The starting design is a 65-residue helical minibinder directed at a Rieske 2Fe-2S domain-containing protein from the Bacteroidota/Chlorobiota group.

Target: MSSIPVCSEQDVRSGRGTRVRVNGEDLVLFRVDEHICAVANNCPHQHFAKLHDGLYENGIVTCPMHGWSFDVRTGAPVNAGGRLRTFPAEVRNGTVYVDPGTASSDDGR

Starting binder: QPLWEREFYELLRTSKTKEEFFERDSEYFKRLMKAKKGNPEIRKRILEFFNKNFDEEVEKKFPNQ

The binder meets the target with its second and third helices. On helix 2, F22, S26 and F29 cover the target's F48, T62, P64 and M65, while K30, M33 and K34 gather around target L55. Binder K30 also hydrogen-bonds to the backbone of target D53, E23 forms a salt bridge with target K50, and E27 sits near the like charge of target D53. On helix 3, R43 pairs with target E57, L47 rests on target G67, F54 lies against target M65, and D55 hydrogen-bonds to target H66.

All structures and binding effects described here come from computation, and none has been measured in a laboratory.

## Variant 1: S26K, R43Y, F54R

With S26K, R43Y and F54R, predicted affinity falls far below that of the starting design. The binder can no longer be placed reliably. Long, charged side chains replace those resting on the target's nonpolar P64 and M65, and tyrosine cannot form a salt bridge with target E57. Any of these could be responsible.

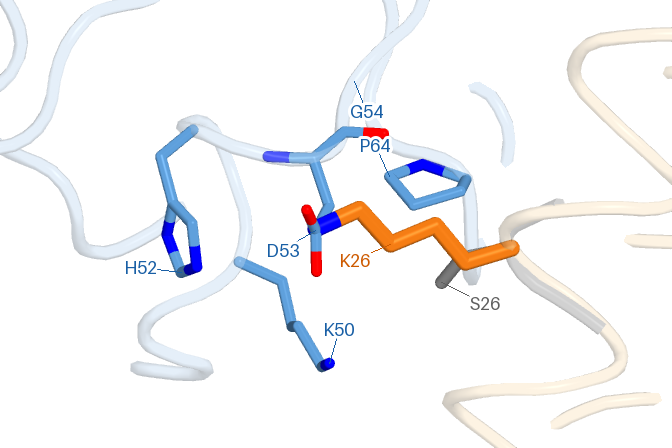
S26K overlaid on the earlier pose near target K50, D53 and P64, with the old side chain gray, the new one orange and target residues blue. Here and below, any dashes link polar atoms that lie close in one sampled model; the text counts only contacts that most of the models share.

## Variant 2: F22Y, F50Y

F22Y and F50Y leave the modelled interface about as good as before, and neither is kept. Binder Y22 covers target F48 and M65 just as phenylalanine does, so there appears to be room for a hydroxyl. Binder Y50 settles against target H66, which F50 only grazes, without a net benefit.

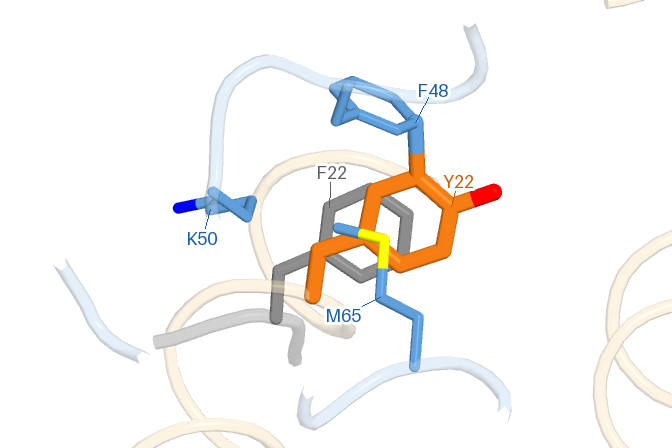
F22Y beside target F48, K50 and M65.

## Variant 3: R43K

R43K alone scores far below the starting design. The original arginine forms a salt bridge with target E57; with lysine, no dependable binding mode emerges. Since the charge is preserved, the likely loss is arginine's longer reach or its flat guanidinium group, which can engage both oxygens of a carboxylate.

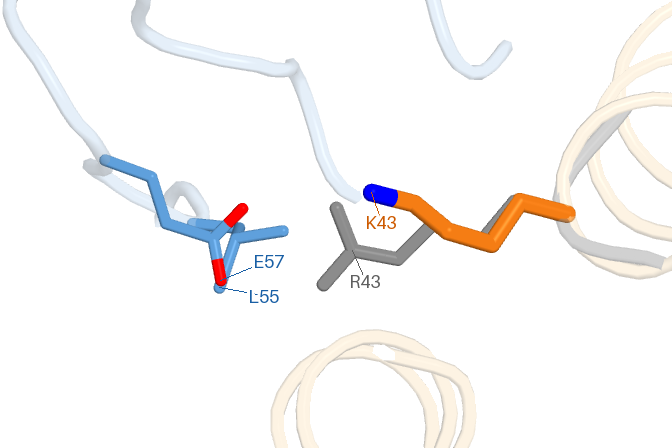
R43K overlaid on the earlier pose, near target L55 and E57.

## Variant 4: F50Y, N51Q, F54L

Combining F50Y, N51Q and F54L improves the modelled interface, and this becomes the best design so far. All lie on helix 3. Y50 meets target H66, the longer Q51 packs against target W68 where asparagine hardly reaches, and L54 touches target H66 as well as M65. A closer fit around this loop is a plausible explanation, though the credit cannot be divided.

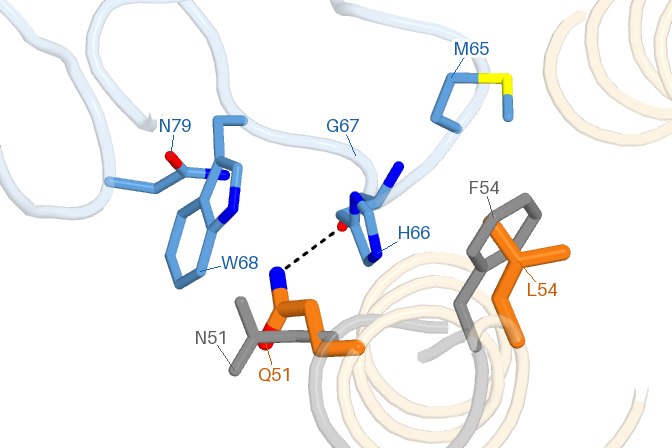
N51Q and F54L around target M65, H66 and W68.

## Variant 5: F22L, K34E

The predicted effect of F22L with K34E is negative. Binder L22 still contacts target F48 and M65, but offers less surface than a ring. Binder E34 largely withdraws from target L55, where lysine lays its long hydrocarbon stem. A salt bridge gained between binder E23 and target K50 evidently does not compensate.

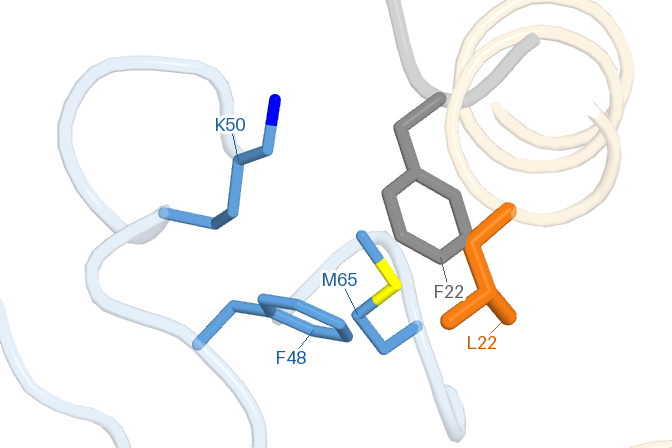
F22L next to target F48, K50 and M65.

## Variant 6: D55P

Predicted affinity falls sharply with D55P. The binder's aspartate both touches and hydrogen-bonds to target H66, and the proline variant has no well-defined placement. Proline cannot make that side-chain bond, and it lacks the backbone NH that a helix needs, so either the lost bond or a distorted helix 3 could explain the result.

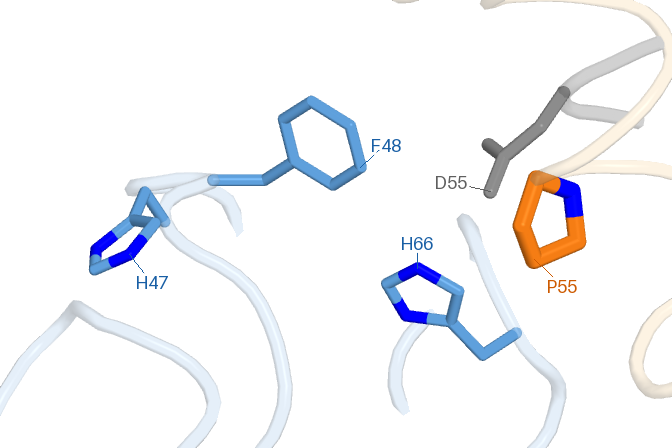
D55P near target H47, F48 and H66.

## Variant 7: Y50E

Y50E scores below the best design so far. Glutamate still lies against target H66, while binder K30 shifts from target L55 toward P64. Keeping a contact need not preserve its quality: a flexible, charged side chain probably covers the histidine less well than an aromatic ring.

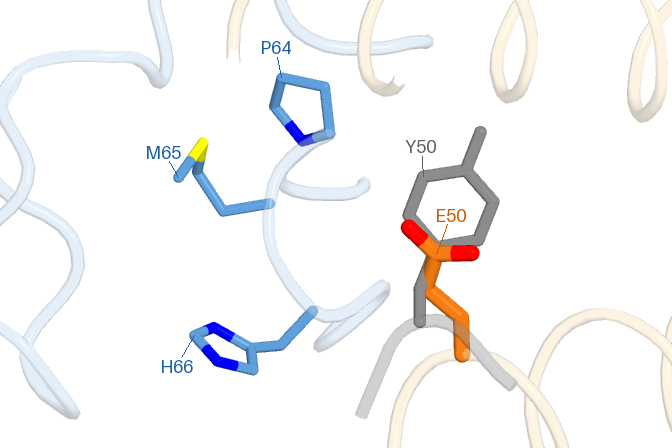
Y50E alongside target P64, M65 and H66.

## Variant 8: E23F, E27L, Y50D

Under E23F, E27L and Y50D, the modelled interface deteriorates. The binder adopts a different pose, in which neither F23 nor L27 finds a lasting partner. Binder D50 leaves target H66 and only brushes target N79. An acid at position 50 again accompanies a loss, although the other mutations and the shifted pose blur the cause.

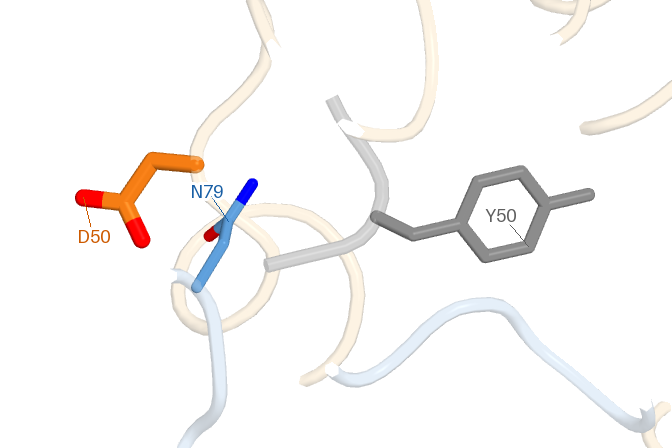
Y50D near target N79, with the old binder overlaid on the new pose.

## Variant 9: F29L, K37G, Q51L

F29L, K37G and Q51L together have a strongly negative predicted effect. The binder's position becomes uncertain. The mutations remove the ring covering target T62 and P64, the amide beside target W68, and a loop lysine that skims target E57. Glycine may also loosen that binder loop, and these effects cannot be separated.

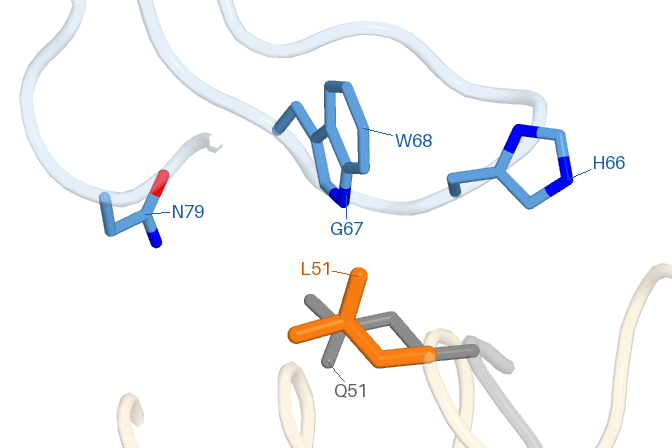
Q51L near target H66, G67, W68 and N79.

## Variant 10: L47M

Predicted affinity rises with L47M, which joins the best design so far. Like leucine, methionine rests on target G67. Glycine leaves the backbone exposed, and a flexible, unbranched side chain may lie along it more closely. Binder F29 now reaches target G67 too, but that also happens in variants 5 and 7, so it does not explain the gain by itself.

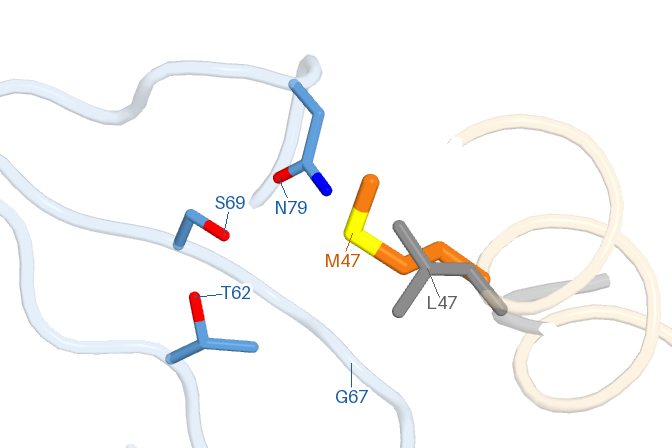
L47M among target T62, G67, S69 and N79.

## Variant 11: E27N, K30R

E27N plus K30R scores level with the best design so far and is not adopted. Binder N27 removes a like-charge pairing with target D53. Binder R30 keeps the hydrogen bond to the D53 backbone but loses lysine's salt bridge there, and it approaches the positive target R16. Binder E23 also comes near target D53, so gains and losses may cancel.

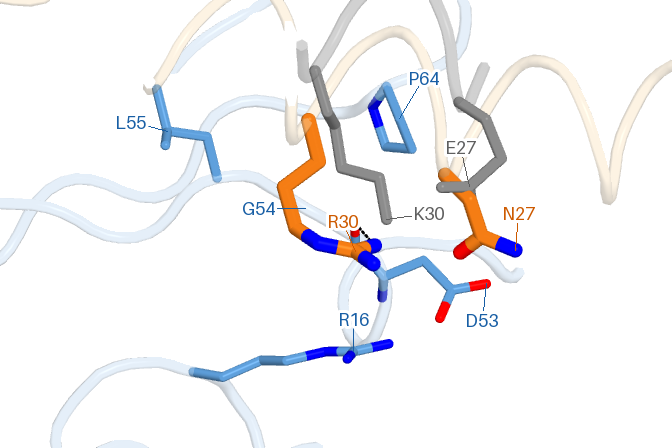
K30R and E27N near target R16, D53, G54 and L55.

## Variant 12: F22L

With F22L as the only mutation, the modelled interface deteriorates. The binder's phenylalanine spans target F48 and M65, whereas leucine here reaches only M65. Variant 5 keeps both contacts with leucine and also falls, suggesting that the broad aromatic face matters more than simply touching both residues.

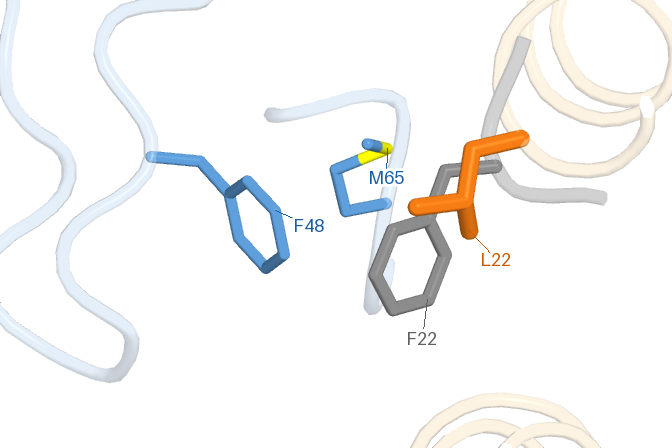
F22L facing target F48 and M65.

## Variant 13: E27D

E27D has a neutral predicted effect, so E27 stays. The shorter aspartate no longer sits close to target D53 and makes no persistent contact. That this brings no benefit suggests the original repulsion is weak, perhaps because water screens it.

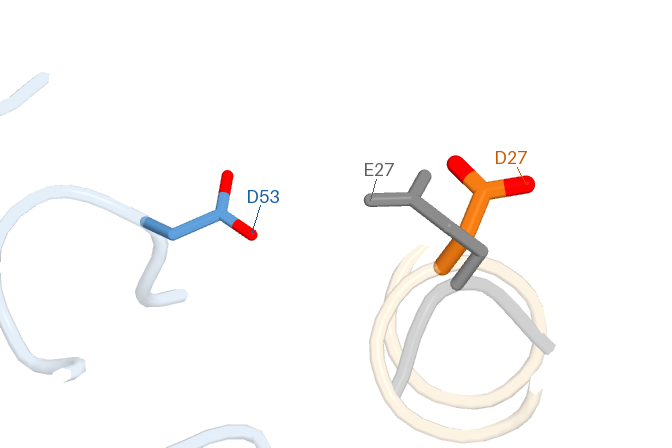
E27D with target D53.

## Variant 14: E27Y, R43I, M47F

The combination of E27Y, R43I and M47F sends predicted affinity steeply down. No trustworthy arrangement of the complex results. Isoleucine cannot pair with target E57, making binder position 43 a suspect in light of variant 3. A rigid ring might also fit poorly over target G67, and the role of binder Y27 is unknown.

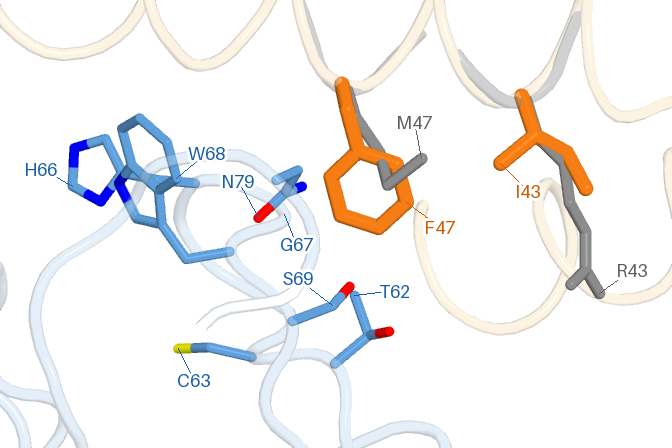
M47F and R43I overlaid on the earlier pose, near target T62, G67, W68 and S69.

## Variant 15: E27K, F29M, M33F

A variant carrying E27K, F29M and M33F scores far below the best design so far. Its docking is unresolved, even though binder K27 could in principle attract target D53. Methionine replaces the ring lying across target T62, P64 and G67, while F33 adds bulk near target L55. As in variant 9, losing binder F29 is a possible but unisolated cause.

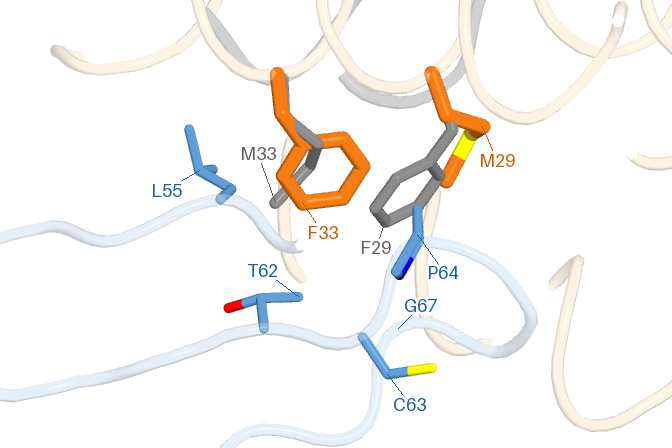
F29M and M33F overlaid on the earlier pose, near target L55, T62, P64 and G67.

## Variant 16: Y50T, Q51Y

After Y50T and Q51Y, the modelled interface deteriorates severely. The binder has no clear seat on the target. Threonine is probably too short to replace tyrosine against target H66. Binder Q51 fits against target H66 and W68 and hydrogen-bonds to the G67 backbone, an arrangement a bulky ring is unlikely to reproduce.

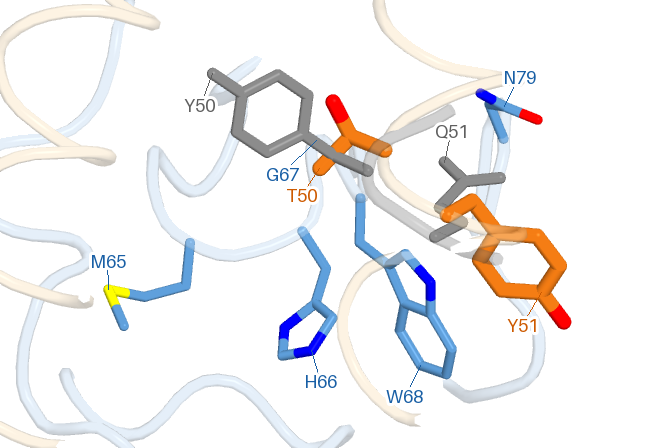
Q51Y and Y50T near target M65, H66, G67 and W68.

## Variant 17: Q51K, L54S

For Q51K with L54S, the predicted effect is heavily negative. Binder K51 turns to target N79, giving up glutamine's contacts with H66 and W68 and its bond to the G67 backbone. The small, polar S54 scarcely reaches target M65 and H66. Both mutations appear to loosen the hold of helix 3 on this loop.

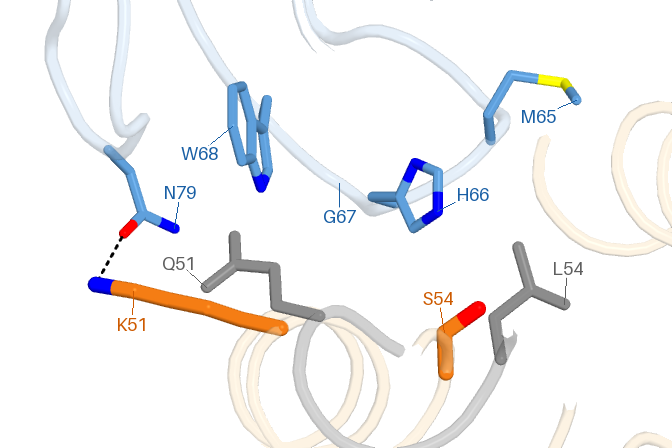
Q51K and L54S around target M65, H66, W68 and N79.

## Variant 18: D25S, E59R

The predicted effect of D25S and E59R is positive, and both are carried forward. The contacts do not explain why: binder S25 only skims target P64, R59 has no regular partner, and L54 loses its contact with target M65. Removing acidic side chains might help through overall charge or the binder's own structure, but this is conjecture.

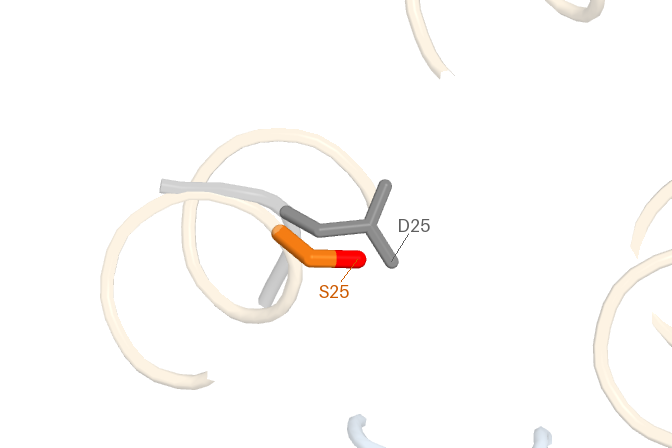
D25S, with no target residue close enough to be drawn.

## Variant 19: F22Y, K30L, I42M

F22Y, K30L and I42M leave predicted affinity essentially unchanged and are not retained. Binder Y22 again covers target F48 and M65, and M42, like isoleucine, stays out of the interface. Binder L30 gives up the hydrogen bond and salt bridge to target D53 but lies against L55 and P64, so nonpolar contact may substitute for the polar bonds.

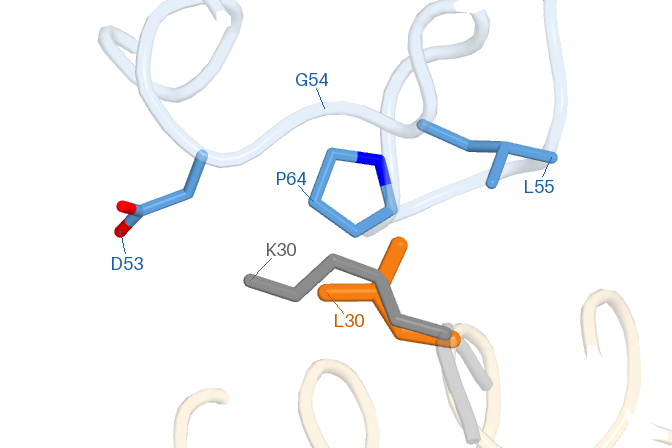
K30L beside target D53, G54, L55 and P64.

## The resulting design and the target's preferences

The best design overall is variant 18, which carries D25S, L47M, F50Y, N51Q, F54L and E59R. It scores far above the start, and its interface is predicted with confidence.

Final binder: QPLWEREFYELLRTSKTKEEFFERSSEYFKRLMKAKKGNPEIRKRIMEFYQKNLDEEVRKKFPNQ

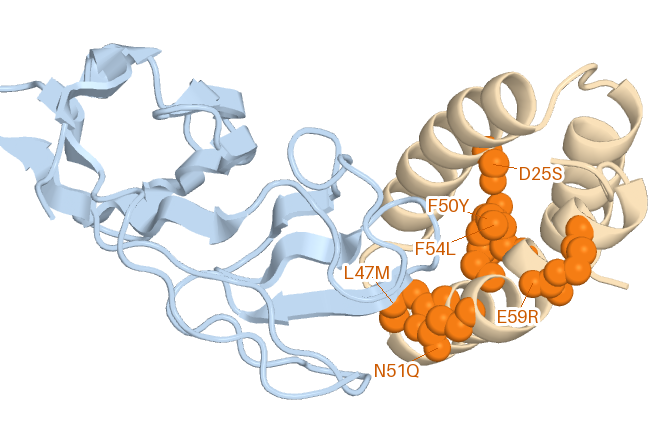
The whole final complex, with the target pale blue, the binder pale orange and side chains that differ from the start as orange spheres.

The predictions favor a binder that surrounds the target's P64 to W68 segment from both helices. On helix 2, they favor an aromatic residue at position 22, phenylalanine or tyrosine, against target F48 and M65. Small S26 and aromatic F29 over target P64 also look worth keeping, though they are only changed alongside other residues. Binder positions 27 and 30 appear more forgiving.

On helix 3, single mutations support arginine at 43 for target E57, methionine at 47 over target G67, and tyrosine over glutamate at 50 beside target H66. Combined mutations point to glutamine at 51 for the target's G67 backbone and W68, and a nonpolar side chain at 54. Aspartate at 55 supplies a hydrogen bond to target H66.

The predictions disfavor leucine at binder position 22, acids at 50, proline at 55 and every replacement tried for R43, even lysine. Changes to binder F29 or Q51 also call for caution, since each variant that replaces either suffers a large predicted loss.